A methionine on one of the target's helices lay at the center of this site, where the antibody's heavy and light chains met. The target was a phosphopantetheine attachment site from Actinomycetes, possibly one domain of a larger protein, and the binder was an Fv. All structures and outcomes here were computed rather than measured, so real binding may differ.

Target sequence: MSTTKTVPEFLTAFLRARCPDIDSVGPDDDLVDTGVLNSMHFVELLYLIEAELGTEISLDEVSTDDFRTVSRITRRFFTPGHGLGATAKE

Starting design: VH: QVQLVQSGAEVKKPGSSVKVSCKASGGTGSRGILHWVRQAPGQGLEWMGEILPKFGLPDYNQRFKGRVTITADESTSTAYMELSSLRSEDTAVYYCARNGEGTISFGLAIWGQGTLVTVSS VL: DIVMTQTPLSLSVTPGQPASISCRSSQSLVMSGFYIHLHWYLQKPGQSPQLLIYEVSKRASGVPDRFSGSGSGTDFTLKISRVEAEDVGVYYCMQSLNSPFTFGQGTKLEIK

Folding the sequences together gives this model.
């Protein structure tokens, strides 16, 4: 039933570009408090997610906790049953 | 059109603090990142830091770490930059600036009018 | 910090003649698969800076087409095909790839 990828390739590429030691970043490591996702990178990532999903995301519908870890980003945007997960396009 | 209107000029003594405000009007783009840039008399531009007002996520130029605090009040569409332990070298025009709507490369398309802060004994 | 180096630092131009300003970054401003984080500003006498060119070559709203930008990697150029009196001021390049954002030293353009 699920058609959603576990971790999108663009997300890995983005984190590798912004974090030189990406291989040491586990799926539950905090991206926000460590500074991997600062304000500029957050907005940049949001645009990349929207491009992948084909839909706009209101900042009223998300929080910094949705982006705190790779697991949370994947669960929020790329997992079936999350309103965005089944097709990821609108 | 977003406009950025800053608080008025200030004269401060060494060792004190200053807090400059920057109010956005004409649009409330939730993704707008607000930057602070200063310019000492006869000198170039120096980036101080920035904030994403929706989430209160600041980032600072490390040369100012410990002296600069950038905050935002989303309900009033106003950002603030506070610089503490002022010295004469901090005499400058302080600008707020913001990226353009719909751009993700962060060119600073919108600038406030600037706030002159003079530090003198 | 990414160092931005502008040349020349001062430029005196006869009206109607072309002008060219170079900007070099200490590291590449191209992030693979993403954007080029190089922008140009003009600060006219007594005014706030204004965005001229973003992402190397894209003109900001209201900027005349006599302004053009080019370059890649670490070497970037701003060109004015025909300098006019209102072009007087200080030109800055800026990188927005990494915090802290950094500006070149500025190039003062004057009319000869």
């Amino acid at each position: 039933m699920s058609t959603t990828k576990t971790v999108p390739e663009f997300l890995t590429a983005f984190l590798r570009a912004r974090c030189p030691d990406i291989d040491s970043v586990g799926p539950d490591d905090d991206l926000v408090d460590t500074g991997v996702l600062n304000s500029m990178h957050f907005v940049e990532l949001l645009y990349l997610i929207e491009a992948e999903l084909g839909t706009e995301i209101s900042l009223d519908e998300v929080s910094t906790d949705d982006f705190r870890t790779v697991s949370r980003i994947t669960r929020r945007f790329f997992t079936p049953g999350h309103g965005l997960g089944a097709t990821a396009k609108e | 059109q977003v406009q950025l209107v800053q608080s008025g000029a200030e004269v401060k003594k060494p060792g004190s603090s200053v807090k400059v405000s920057c109010k956005a009007s004409g649009g409330t783009g939730s993704r707008g990142i607000l930057h602070w840039v200063r310019q000492a008399p006869g000198q170039g531009l120096e980036w101080m830091g920035e904030i994403l007002p929706k989430f209160g996520l600041p980032d600072y130029n490390q040369r100012f770490k410990g002296r600069v605090t950038i905050t935002a009040d989303e309900s009033t569409s106003t950002a603030y930059m506070e610089l503490s332990s002022l010295r004469s070298e901090d005499t400058a025009v302080y600008y707020c600036a913001r990226n353009g709507e719909g751009t993700i490369s962060f060119g600073l398309a919108i600038w406030g009018q600037g706030t002159l802060v003079t530090v003198s004994s | 910090d990414i160092v931005m180096t502008q040349t020349p630092l001062s430029l005196s131009v006869t009206p109607g003649q072309p002008a060219s300003i170079s900007c070099r970054s200490s590291q590449s401003l191209v992030m693979s698969g993403f954007y080029i984080h190089l922008h140009w500003y003009l600060q006219k006498p007594g005014q706030s800076p204004q965005l001229l060119i973003y992402e190397v070559s894209k003109r900001a709203s209201g900027v005349p087409d006599r302004f053009s930008g080019s370059g890649s990697g670490t070497d970037f150029t701003l060109k004015i095909s025909r300098v006019e009196a209102e072009d007087v001021g200080v030109y800055y390049c800026m990188q927005s790839l990494n915090s802290p954002f950094t500006f070149g030293q500025g190039t003062k353009l004057e009319i000869k």

Numbering runs sequentially along each chain, not by an antibody scheme. That methionine, target M40, was surrounded by heavy-chain I33, E50 and F106 and light-chain F101. Each candidate was built on the working design, the best so far, and compared with it.

The first candidate combined heavy-chain R31K and F55Y with light-chain F34D and H37F, and predicted affinity decreased sharply. Heavy-chain R31 had formed a salt bridge with target E50, heavy-chain F55 had rested on target F42, L59, S63 and T64, and light-chain F34 had covered target F14 and L48. The new complex could not be modelled reliably, so contacts offered no explanation.

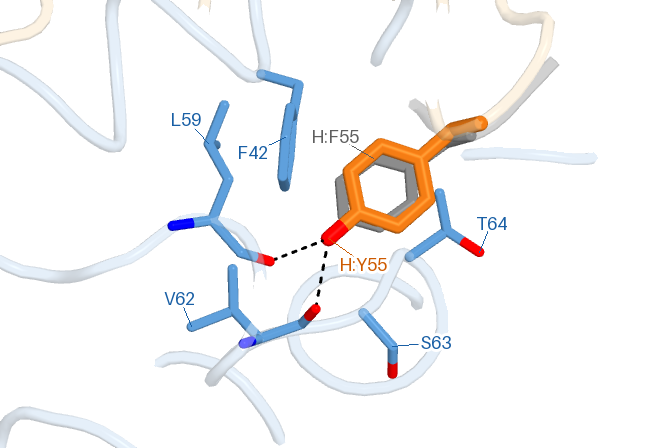
Heavy-chain F55Y, with the old side chain gray, the new one orange, and target F42, L59, V62, S63 and T64 blue. Each close-up shows one of several predicted models, with close polar atoms joined by dashes; only those that persist from model to model count as bonds in the text.

Heavy-chain S30G and R31K with light-chain L97I left predicted affinity about the same. The glycine lost contact with target L59, and the lysine gave up the salt bridge, apparently at little cost. The isoleucine kept the hydrogen bond to target R18, which used the binder's backbone.

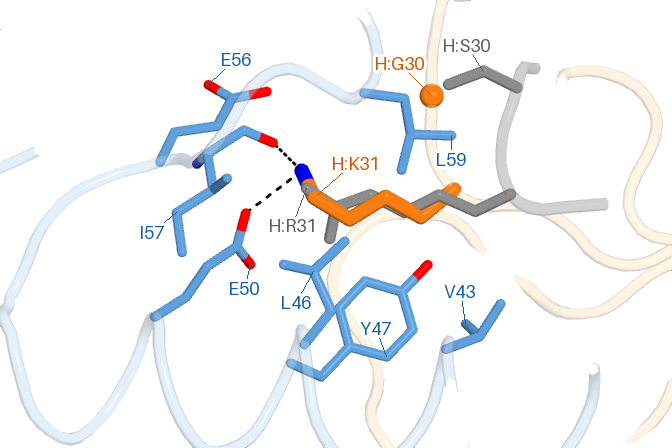
Heavy-chain R31K and S30G near target L46, Y47, E50, I57 and L59.

With heavy-chain F106S and light-chain F34Y, predicted affinity hardly moved. Serine surrendered most of the ring's packing against target M40 and V43, while tyrosine kept target L48 but lost F14. A new hydrogen bond from heavy-chain E50 to the backbone of target M40 may have compensated.

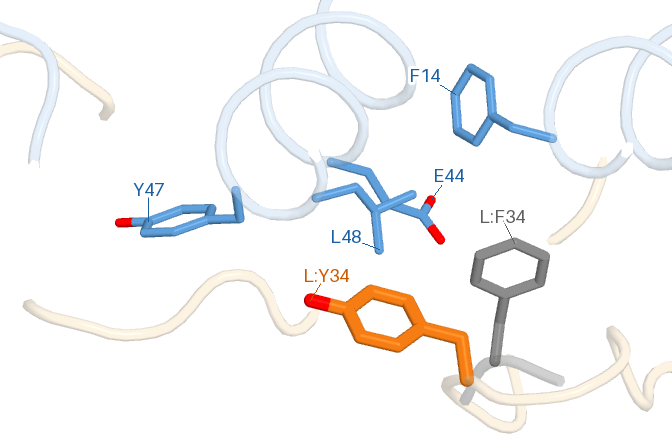
Light-chain F34Y beside target F14, E44, Y47 and L48.

Pairing heavy-chain E50Q and I104W made no appreciable difference to predicted affinity. Isoleucine had touched target Y47, whereas tryptophan also reached V43, L46 and L59 and hydrogen-bonded to target E50. However, heavy-chain R31 lost contacts on that same patch, and the glutamine dropped the hydrogen bond to target S39. Gains and losses plausibly cancelled.

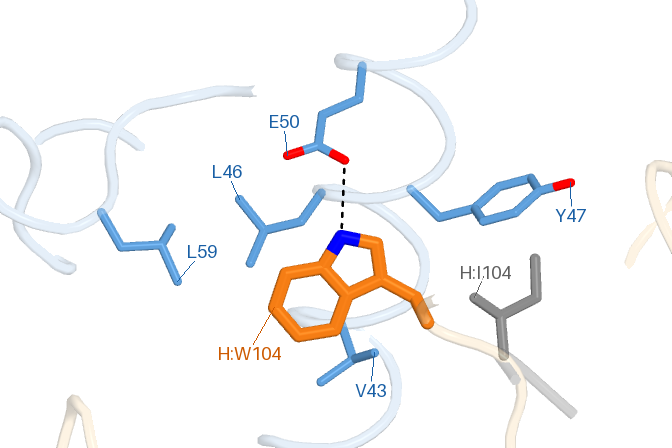
Heavy-chain I104W with target V43, L46, Y47, E50 and L59.

Heavy-chain R31A and F55Y with light-chain F34L decreased predicted affinity. Alanine could not keep the salt bridge to target E50, tyrosine traded packing on target L59 for a hydrogen bond to the V62 backbone, and leucine lost target F14. The binder also shifted, and heavy-chain K54 lost its salt bridge to target D60, so no single change could be blamed.

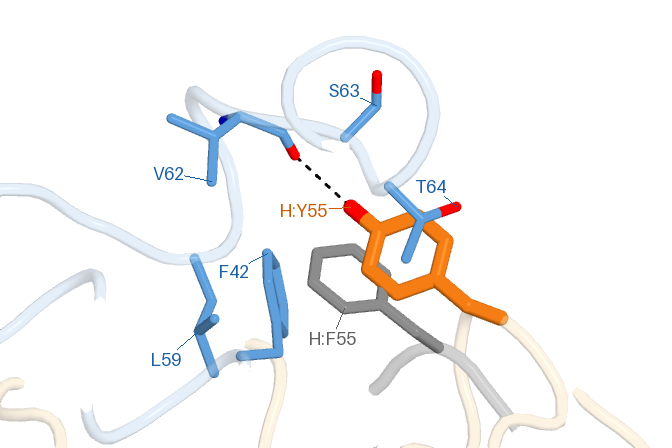
Heavy-chain F55Y among target F42, L59, V62, S63 and T64.

After heavy-chain F106W and light-chain M31H and L97Q, predicted affinity was essentially unchanged. Tryptophan retained target M40 and V43 and added E44, while histidine lost the methionine's contact with target A17. Glutamine preserved the backbone hydrogen bond to target R18.

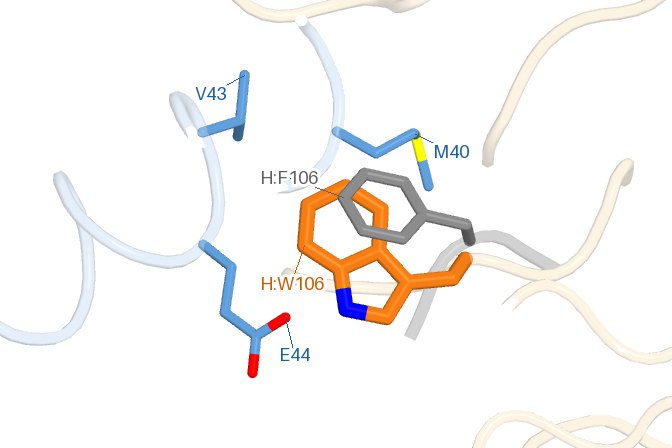
Heavy-chain F106W against target M40, V43 and E44.

The next candidate carried heavy-chain I33Y and L57Q plus light-chain S99V, and showed a large decrease in predicted affinity. The isoleucine had sat on target M40 and V43, the leucine on target S39 and T64, and the serine had grazed M40. Tyrosine may have been too bulky so near the helix, but no dependable structure emerged to check that.

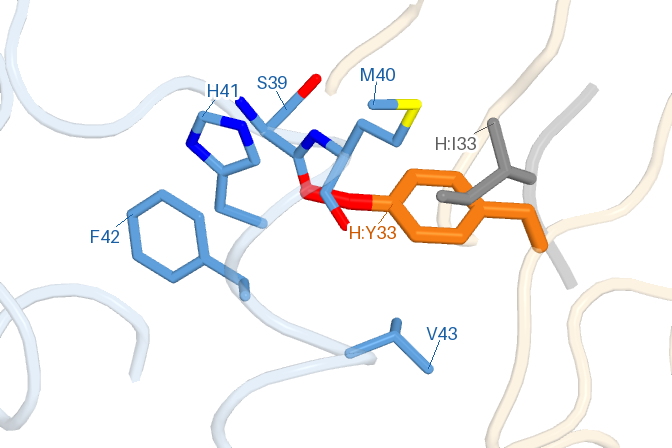
Heavy-chain I33Y beside target S39 through V43.

Heavy-chain K54F and F106M kept predicted affinity roughly level. Phenylalanine exchanged the lysine's salt bridge to target D60 for broader packing that included F42, V62 and T64, while neighboring heavy-chain F55 left target L59 for other partners. This looked like an even trade. Methionine covered target M40 and V43 as the ring had.

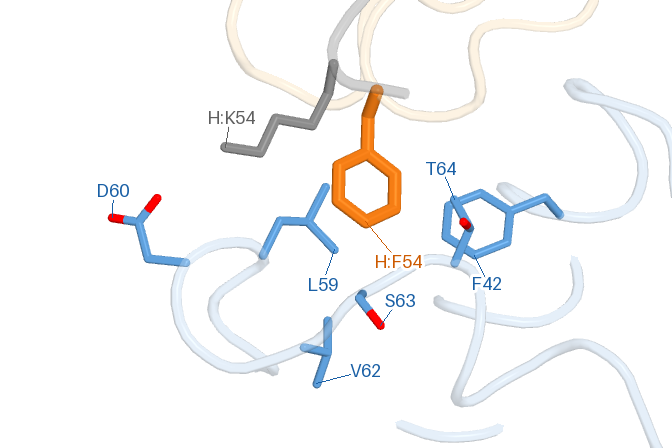
Heavy-chain K54F with target F42, L59, D60, V62, S63 and T64.

Heavy-chain S30G with light-chain F34D and H37F had little effect on predicted affinity. Aspartate abandoned the hydrophobic contacts with target F14 and L48, and the other two new residues only brushed the target. Since these light-chain changes and heavy-chain R31K had now been tolerated, the first candidate's decrease pointed toward heavy-chain F55Y or the combination.

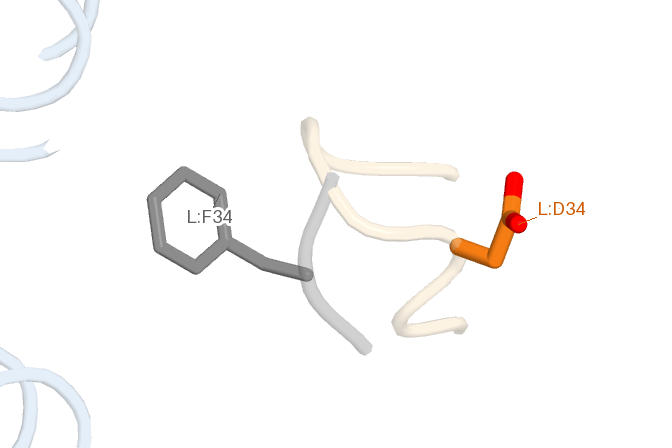
Light-chain F34D, with the old binder laid onto the new pose and no target residue close enough to draw.

Light-chain S32Y and L97I increased predicted affinity. Serine had made no lasting contact, but tyrosine lay against target A13, F14, A17, E44 and L48 and hydrogen-bonded to E44, while light-chain F34 let go of L48. An aromatic ring with a hydroxyl suits such a hydrophobic patch beside a carboxylate. The isoleucine merely kept the bond to target R18, so tyrosine was the likelier contributor. Both changes entered the working design.

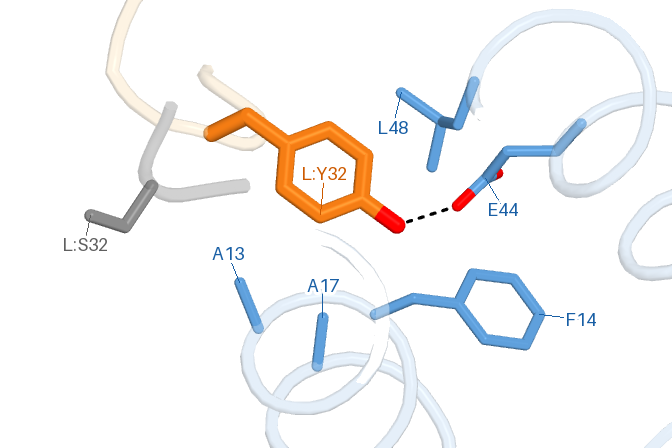
Light-chain S32Y with target A13, F14, A17, E44 and L48.

With heavy-chain F106I and light-chain Y32G, predicted affinity decreased steeply. Glycine erased the tyrosine's contacts, and isoleucine no longer held target M40 and V43. Because serine had been tolerated at heavy-chain 106, losing the tyrosine probably mattered more.

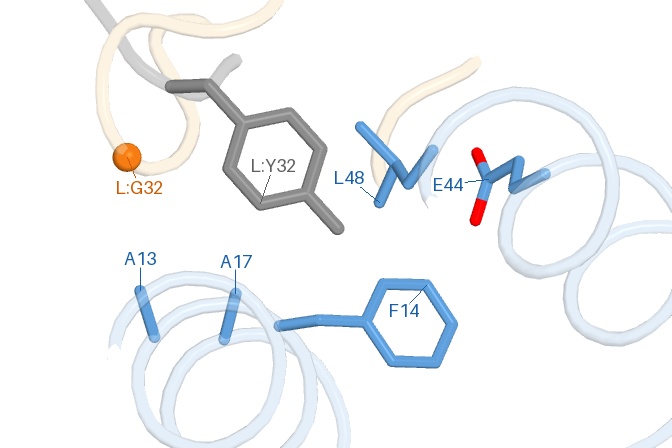
Light-chain Y32G near target A13, F14, A17, E44 and L48.

Heavy-chain I33L, I104M and G107E brought an increase in predicted affinity, and all were carried forward. Leucine kept the contacts with target S39, M40 and V43. The longer, flexible methionine held target E44 and Y47 and reached L48 as well. Neither glycine nor glutamate engaged the target steadily. The extra packing may have helped, though the changes were not separated.

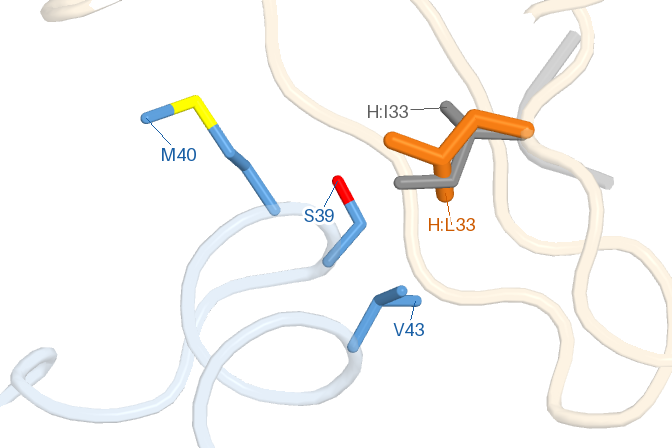
Heavy-chain I33L against target S39, M40 and V43.

Combining heavy-chain D59N and F106M with light-chain Y35V and I97Q greatly decreased predicted affinity. Asparagine packed against target N38, methionine kept target M40 and V43, and light-chain 35 stayed out of contact. However, light-chain 97 and N98 both lost hydrogen bonds to target R18, and light-chain Y32 lost packing on target A13 and E44. The same methionine and glutamine had each been tolerated earlier, so the other changes or the combination may have unsettled the light-chain loops.

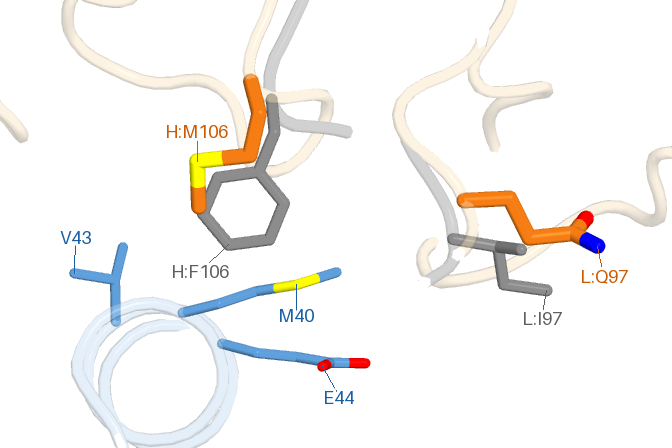
Heavy-chain F106M and light-chain I97Q with target M40, V43 and E44.

For heavy-chain S30G, R31K and P58T with light-chain F101H, predicted affinity increased, and all four joined the working design. Lysine kept the arginine's contacts with target L46, E50 and the I57 backbone, adding packing on Y47 and L59 and a salt bridge to E56. Glycine and threonine stayed peripheral, and histidine still touched target M40. Heavy-chain E50 gained a hydrogen bond to the backbone of target M40. The same lysine had scarcely engaged in the second candidate, so its fit apparently depended on context.

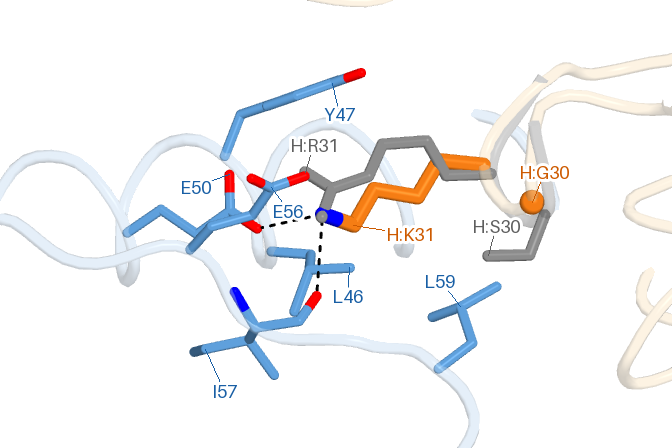
Heavy-chain R31K and S30G beside target L46, Y47, E50, E56, I57 and L59.

Heavy-chain F55L and T103I produced a large decrease in predicted affinity. Leucine kept target F42 and T64 but lost L59, V62 and S63, suggesting it could not span the surface the ring had covered. Isoleucine gained packing on target L46 and Y47, but heavy-chain K31 lost Y47, so competition there may have contributed.

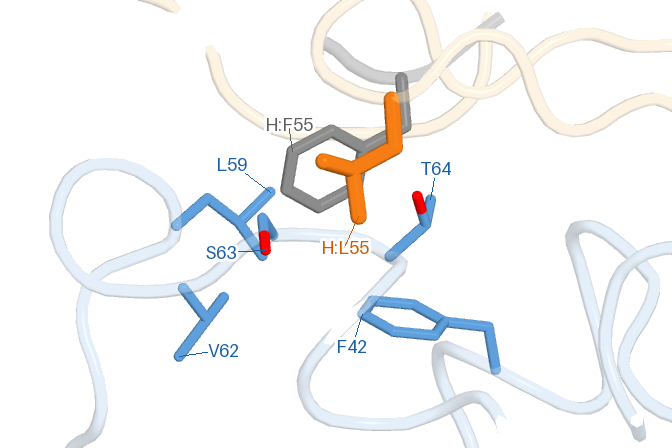
Heavy-chain F55L among target F42, L59, V62, S63 and T64.

The best design overall carried heavy-chain S30G, R31K, I33L, P58T, I104M and G107E with light-chain S32Y, L97I and F101H. Its interface was confidently modelled, and its predicted affinity was far above the start.

Final design: VH: QVQLVQSGAEVKKPGSSVKVSCKASGGTGGKGLLHWVRQAPGQGLEWMGEILPKFGLTDYNQRFKGRVTITADESTSTAYMELSSLRSEDTAVYYCARNGEGTMSFELAIWGQGTLVTVSS VL: DIVMTQTPLSLSVTPGQPASISCRSSQSLVMYGFYIHLHWYLQKPGQSPQLLIYEVSKRASGVPDRFSGSGSGTDFTLKISRVEAEDVGVYYCMQSINSPHTFGQGTKLEIK

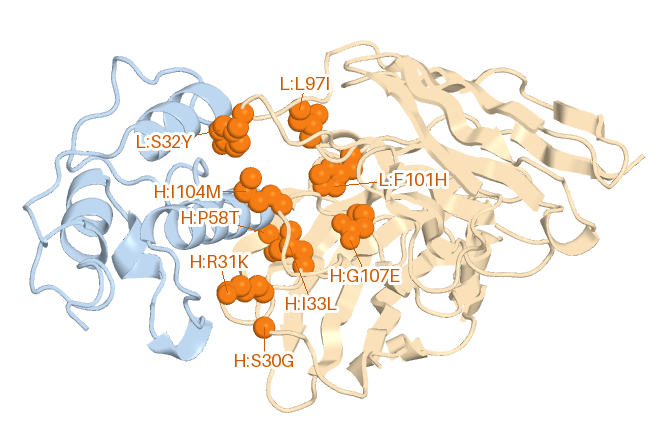
The whole final complex, with the target pale blue, the binder pale orange and side chains that differ from the start as orange spheres.

The predictions favored hydrophobic coverage of the target helix from M40 to L48, with an aliphatic residue at heavy-chain 33 and methionine at heavy-chain 104. On either side, they favored tyrosine at light-chain 32, between target F14 and E44, and phenylalanine at heavy-chain 55, across target F42 and L59. Polar support came from a positive residue at heavy-chain 31 near target E50 and E56, and from light-chain 97 and 98 bonding to target R18. Heavy-chain 54 and 106 and light-chain 34 appeared more forgiving. The changes to avoid were replacing heavy-chain F55, stripping light-chain Y32 and putting a bulky ring at heavy-chain 33. Each accompanied decreased predicted affinity, though always alongside other changes.